The target is a response regulator transcription factor from Rhodospirillales.

Target sequence: MNLPGDTILKMEKQEKALDRNPVVYIVDDDQAVRHSLEWLLGDGEFEVRTFASAIEFLDTLDPMQPGCLVADVRMPGMSGLELQHEIKARGIDLPVIIITGHSDRNMALRAMSAGAVNFLEKPLNDEMLIAMIRKALGESPNDGPSAS

Starting minibinder: SRIEKLLEKIRAEKKKLRELIKQFPEFAQRLEDLQTLEEVIKEKKEAGELDEDAAEMLEEAFEMIVKYIEEDYEEAMRRERRRRRRRRGRRRR

Predicted structure:
Amino acid sequence: MNLPGDTILKMEKQEKALDRNPVVYIVDDDQAVRHSLEWLLGDGEFEVRTFASAIEFLDTLDPMQPGCLVADVRMPGMSGLELQHEIKARGIDLPVIIITGHSDRNMALRAMSAGAVNFLEKPLNDEMLIAMIRKALGESPNDGPSAS
Amino acid sequence: SRIEKLLEKIRAEKKKLRELIKQFPEFAQRLEDLQTLEEVIKEKKEAGELDEDAAEMLEEAFEMIVKYIEEDYEEAMRRERRRRRRRRGRRRR
């Protein structure tokens, strides 16, 4: 972007430029869930990165990387709700989809108040998850009628 | 307004659930989900945080709850059909 004098621009979203694929971040302390989601989502449409804890994810998060976060609401250490609050407190614009078990729905609905874009109950429906991820990333392949 | 229409939809769904709970008590949890969503809407309104993005997120949360209510209902109906078949075609146990 830029021309000489405007290099601080940087930042124009550089247009995504470098052809970065959006990253789907998965934060869940259950290794079987992380593997299952890597397999489901990593077929070439998305780059998937998984983390076993919210803290590990936060330590490596690049706020300029486009993507979305899929996070379990109940995790040891830092919960998905606490993670959502921390992302908001840092001013990071990262869409968050919350995954909840049967007994944690109140916590998941509270995450909506903190700005999560949606939630899903376990066991996860593959089609619903993929559709939510696409929407969170701004992809709407043939959705048609703007509706409203 | 957009939020008032959402609250009307939530209220209507709660009314349907109160009738449904008379036969299927497990739907009490979904009623509680809708009550929590109403609380979240009130909190956002009181904080002055109900912009268009928040309204859209809250509408999507409502739509997800409705989807789960529909799935729960389909499961309840499958159980009812199995119960009827056992009473008619086999000995009960």

All structures and binding outcomes here are computed predictions, and none comes from an experiment.

## Lys44 and Glu56

What do K44L and E56D do to the starting binder, the first reference? The pair is predicted to be harmless, with no real gain either. Leu44 still touches target Ser113 but loses lysine's hydrogen bond to its backbone, while Asp56 gives up a faint contact with target Lys135. Neither interaction seems essential, and the reference stays.

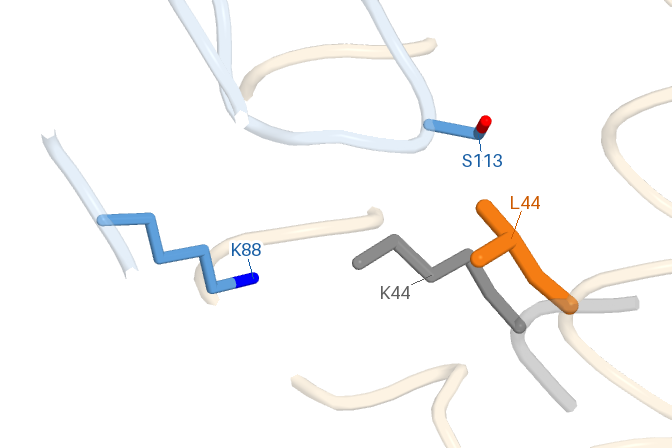
K44L beside target Lys88 and Ser113, with the old side chain gray, the new one orange and target residues blue. Only one of the repeated predictions is pictured each time, with dashes for its possible hydrogen bonds; some don't hold up in repeat predictions, and the text doesn't count them.

## Glu43

What happens with E43V? Predicted affinity falls sharply. Glu43 forms a salt bridge with target Arg110, which a short, uncharged valine cannot replace. The mutant has no reliable modelled binding position, suggesting that this charge pair helps anchor the binder.

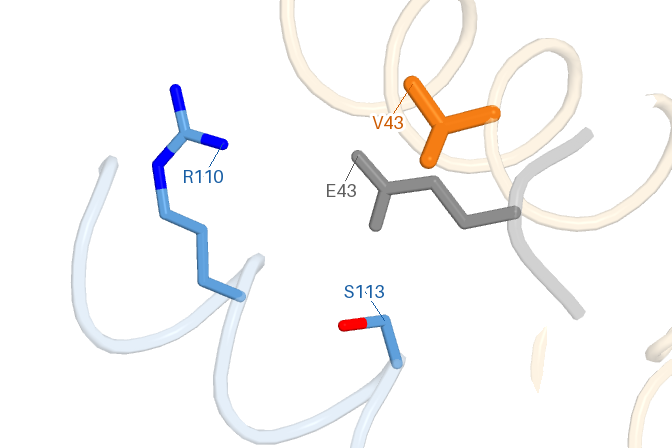
E43V with target Arg110 and Ser113.

## Glu39

How does E39W fare? It is computed to be highly unfavorable. Glu39 also pairs with target Arg110, and with tryptophan there the complex becomes uncertain. Lost charge, added bulk or both could be responsible.

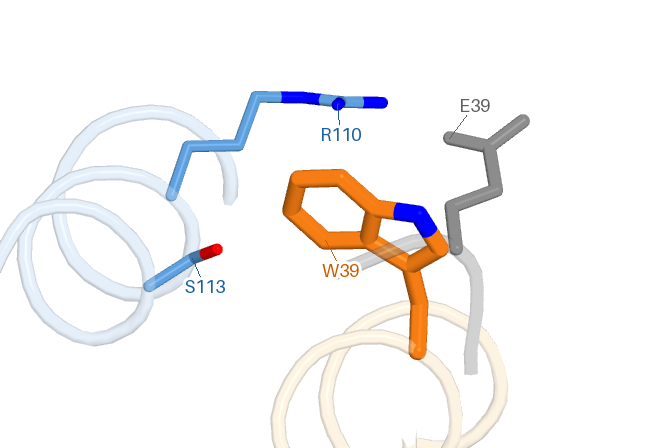
E39W near target Arg110 and Ser113.

## Val40 and Lys67

What comes of combining V40I and K67I? The mutant outperforms the reference in silico and replaces it. Val40 touches target Ser113, whereas the larger Ile40 also reaches Leu109 and Arg110. Ile67 only grazes target Met128, against which the lysine rested. Fuller packing at 40 is a plausible explanation, though neither mutation is tested alone.

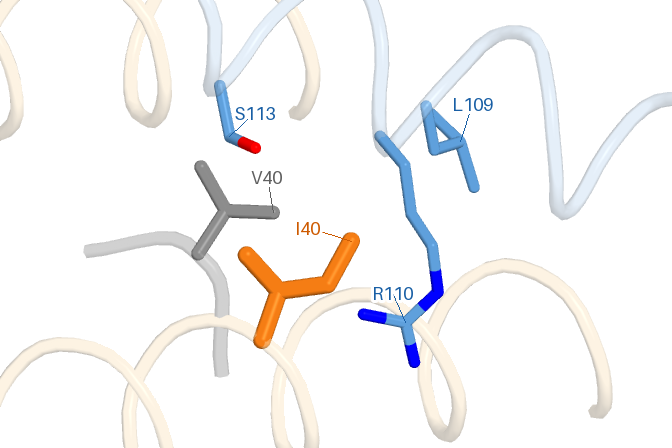
V40I among target Leu109, Arg110 and Ser113.

## Asp33 and Ala61

What is the effect of D33E with A61L? The combination is predicted to be very harmful. In the reference, Asp33 forms a salt bridge with target Arg105 and Ala61 sits against target Met112. The mutant cannot be placed with confidence. Both side chains grow, so either might crowd a close fit, even though glutamate keeps the charge.

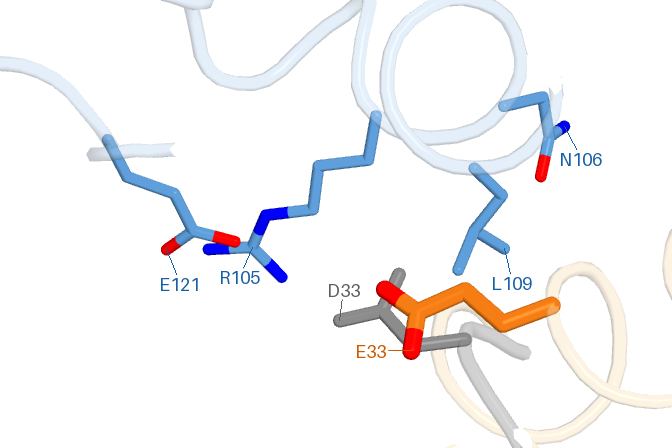
D33E with target Arg105, Asn106, Leu109 and Glu121.

## Met64

What does M64N change? Predicted affinity falls. Met64 lies against target Phe119, Met128 and Met132, a hydrophobic patch suited to its flexible, nonpolar chain. Asn64 still touches Phe119 and gains a hydrogen bond to its backbone, but loses the methionines. The new bond apparently does not repay the lost packing.

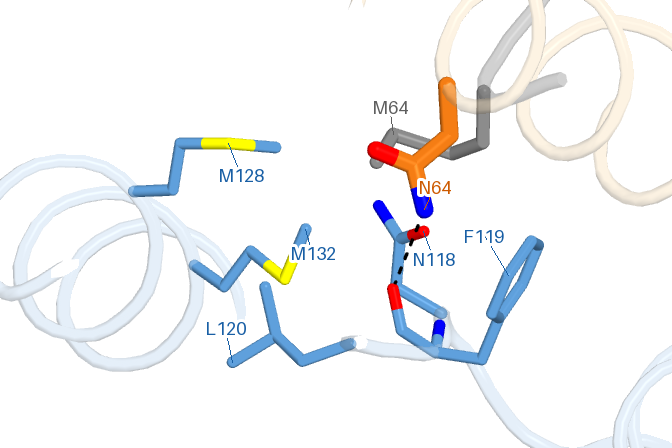
M64N beside target Asn118, Phe119, Leu120, Met128 and Met132.

## Gln29

How does Q29F compare with the reference? It is computed to be strongly favorable and becomes the new reference. Gln29 leans on target Arg105, and Phe29 keeps that contact while adding His102. An aromatic ring offers a broad face to both side chains, which may explain the gain. Elsewhere, binder Leu58 comes into contact with target Ser113.

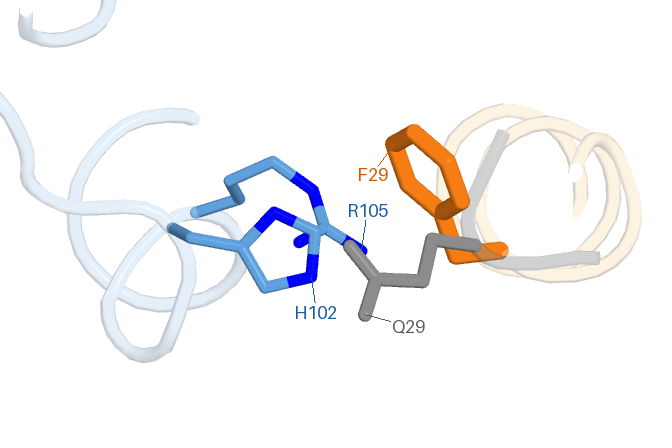
Q29F with target His102 and Arg105.

## Ile40, Glu43 and Met64

What follows from I40Q, E43Q and M64E together? The mutant underperforms badly in silico, with no dependable bound arrangement. Polar glutamine replaces the isoleucine against target Leu109 and Arg110, and position 43 loses the charge that pairs with Arg110. An acid also replaces the methionine against target Asn118, Phe119 and Met132. Any of these could contribute.

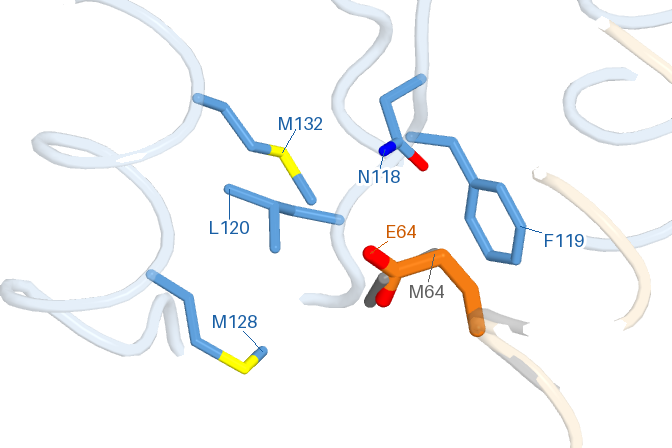
M64E, with the mutant overlaid on the reference's pose, near target Asn118, Phe119, Leu120, Met128 and Met132.

## Arg30 and Glu43

What about R30W with E43L? Predicted affinity drops steeply, and the binder's placement becomes unclear. Arg30 pairs with target Glu121, despite lying near the positive Arg105, and Glu43 pairs with target Arg110. Hydrophobic replacements can form neither salt bridge. Since E43V alone does similar damage, this says little about position 30 itself.

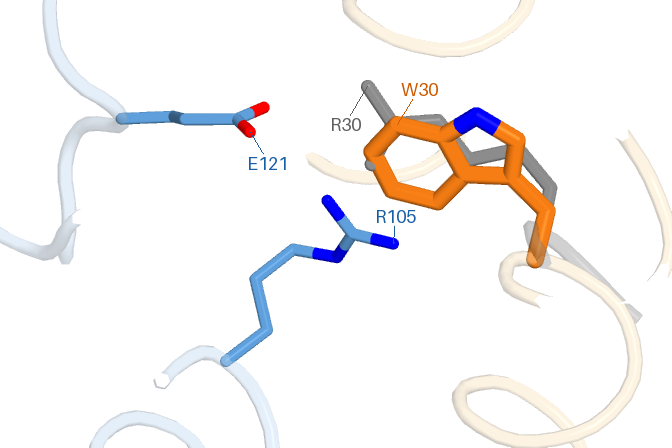
R30W next to target Arg105 and Glu121.

## Asp33 and Ile40

How do D33Y and I40Q work out? Together they are computed to be very unfavorable. Tyrosine puts a large neutral ring in place of the acid paired with target Arg105, and glutamine brings a polar group to the spot beside target Leu109. No convincing complex emerges, and the two effects cannot be separated.

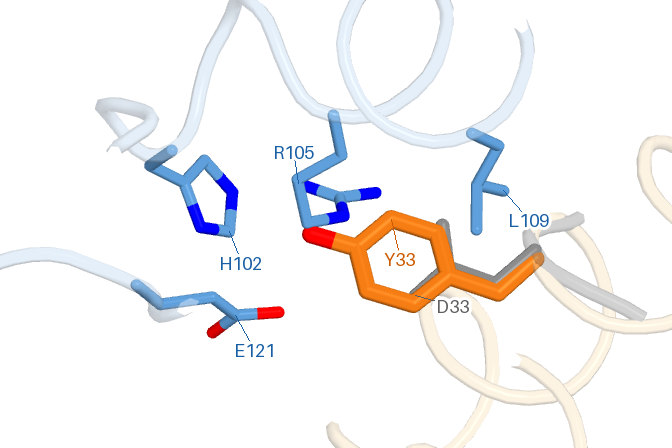
D33Y, with the mutant superimposed on the reference's pose, near target His102, Arg105, Leu109 and Glu121.

## Arg30 and Ile65

What results from R30L and I65F? They are predicted to be severely harmful, leaving the binding position unresolved. Leucine cannot keep Arg30's salt bridge to target Glu121. Ile65 nestles against target Leu109, where a rigid phenyl ring may fit poorly. Either mutation could account for the loss.

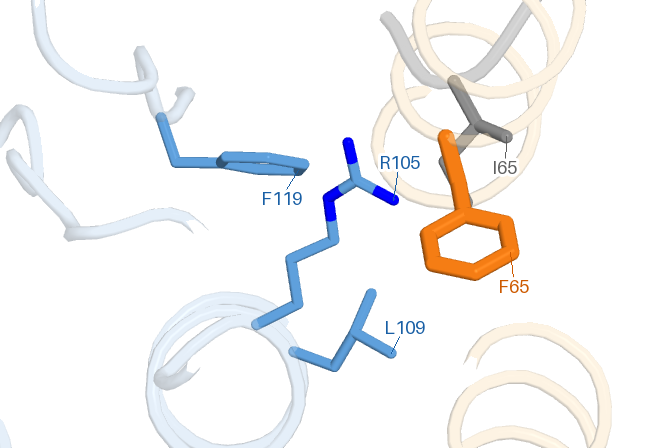
I65F with target Arg105, Leu109 and Phe119.

## Met57, Ile69 and Arg88

How does the binder respond to M57F, I69T and R88G? It falls far short of the reference in silico. Met57 brushes target Met112, Gly115, Ala116 and Val117, while Phe57 settles on Ala116. Binder Leu58 loses target Ser113, and binder Met64 loses target Asn118. Positions 69 and 88 have no stable target contact before or after, though threonine and glycine could weaken their helix. The contacts do not fully explain so large a drop.

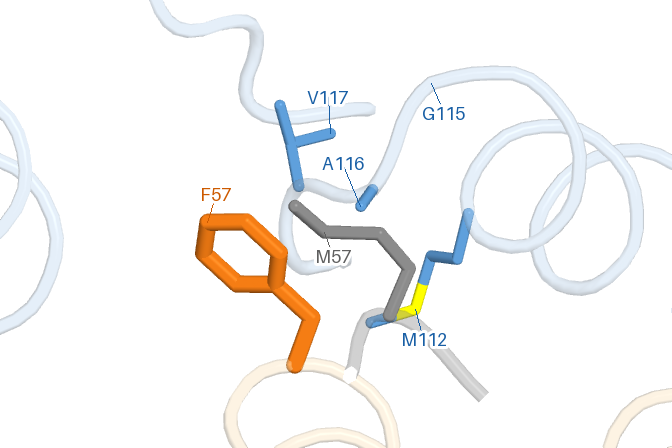
M57F beside target Met112, Gly115, Ala116 and Val117.

## Glu60

What does the charge reversal E60R do? Predicted affinity rises, and the mutant takes over as the reference. Glu60 forms a salt bridge with target Lys135. Arg60 instead sits near that like charge, but donates a hydrogen bond to the backbone of target Val117. Reaching the backbone may be worth more than the original, possibly exposed, charge pair.

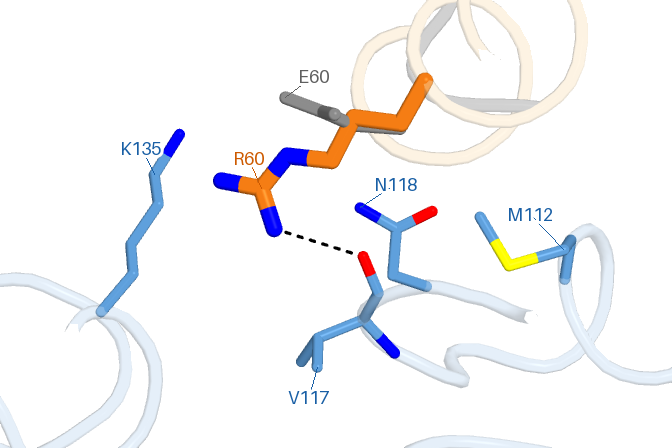
E60R with target Met112, Val117, Asn118 and Lys135.

## Glu8 and Glu71

Where do E8R and E71M leave the design? Predicted affinity is about unchanged, so the reference stands. Neither residue at position 8 engages the target steadily. Glu71 skims target Asn125 and Met128, while Met71 rests more firmly on Met128, and binder Thr36 gains contact with target Asn106. These additions bring no evident net benefit.

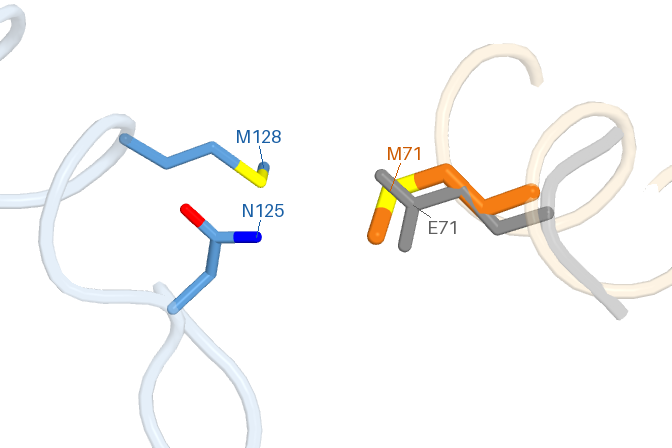
E71M near target Asn125 and Met128.

## Phe29, Ile40 and Met57

What is the result of F29R, I40L and M57H? The trio is predicted to be helpful and becomes the reference. Arg29 gives up target His102 but stays against Arg105, adding a hydrogen bond to it that involves the backbone. Leu40 touches target Ser113 as well as Leu109 and Arg110, which the isoleucine holds in the preceding reference. His57, like the methionine, lies against target Gly115.

Elsewhere, binder Thr36 gains a hydrogen bond to target Asn106, and binder Arg60 trades its bond to target Val117 for packing against Met112 and Asn118. No single mutation can take the credit.

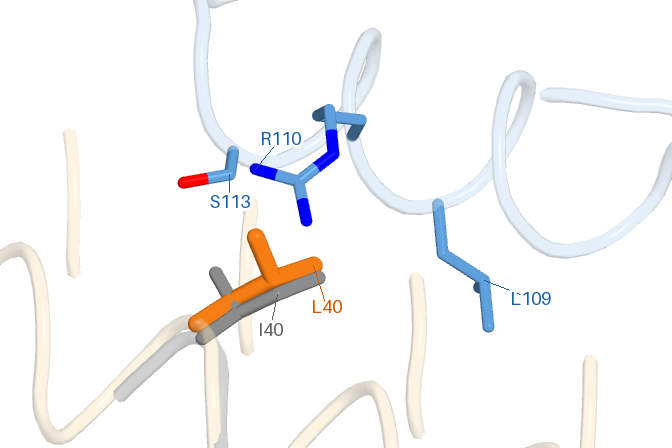
I40L among target Leu109, Arg110 and Ser113.

## Asp33 and Arg60

How do D33K and R60K turn out? The mutant underperforms by a wide margin in silico and has no trustworthy bound position. Lysine at 33 would replace attraction to target Arg105 with repulsion. Lysine at 60 keeps the charge but may not match arginine's fit against target Met112 and Asn118. The reversal at 33 is the likelier cause, though it is not isolated.

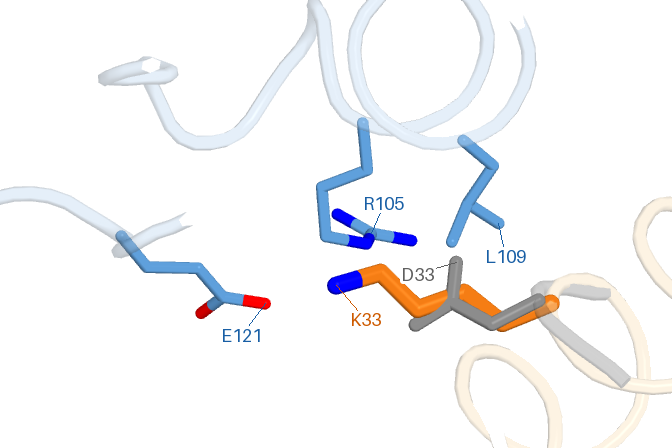
D33K, with the mutant placed on the reference's pose, beside target Arg105, Leu109 and Glu121.

## What does this target want from a binder?

The best design overall carries Q29R, V40L, M57H, E60R and K67I. It far outperforms the starting binder in silico, and its interface is modelled with confidence.

Final sequence: SRIEKLLEKIRAEKKKLRELIKQFPEFARRLEDLQTLEELIKEKKEAGELDEDAAEHLERAFEMIVIYIEEDYEEAMRRERRRRRRRRGRRRR

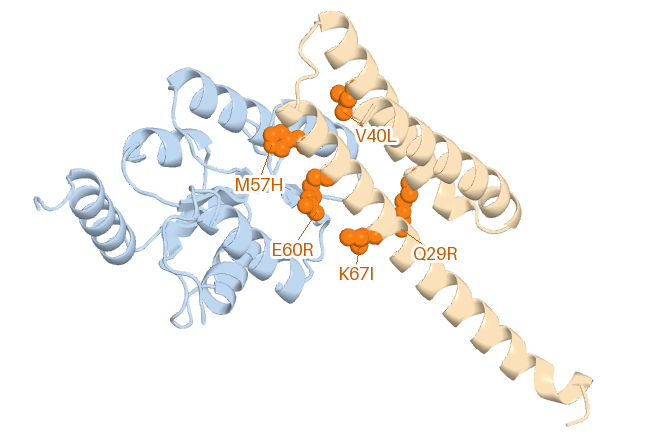
The final complex, with the target pale blue, the binder pale orange and side chains that differ from the start as orange spheres.

Along the binder's second helix, the predictions favor complementary charges: Glu43 for target Arg110, Asp33 for target Arg105 and Arg30 for target Glu121. The case is clearest for Glu43, since the other two change only alongside further mutations. Glu39 also seems worth keeping, although its salt bridge is not among the final contacts. Position 40 suits isoleucine or leucine against target Leu109. Position 29 suits a large side chain against target Arg105, with phenylalanine helpful alone and arginine present in the best combination.

Along the third helix, the predictions favor methionine at 64 on the hydrophobic patch around target Phe119 and Met132, and arginine over glutamate at 60. Binder Ala61 against target Met112, Ile65 against target Leu109, and Tyr68, hydrogen-bonded to the backbone of target Glu121, also support the modelled interface.

The computed results argue against removing the acids near target Arg105 and Arg110 or making position 64 polar. Less certainly, they discourage glutamine at 40 and extra bulk at 61 or 65. An added contact or hydrogen bond does not by itself ensure higher predicted affinity, especially when it costs hydrophobic packing.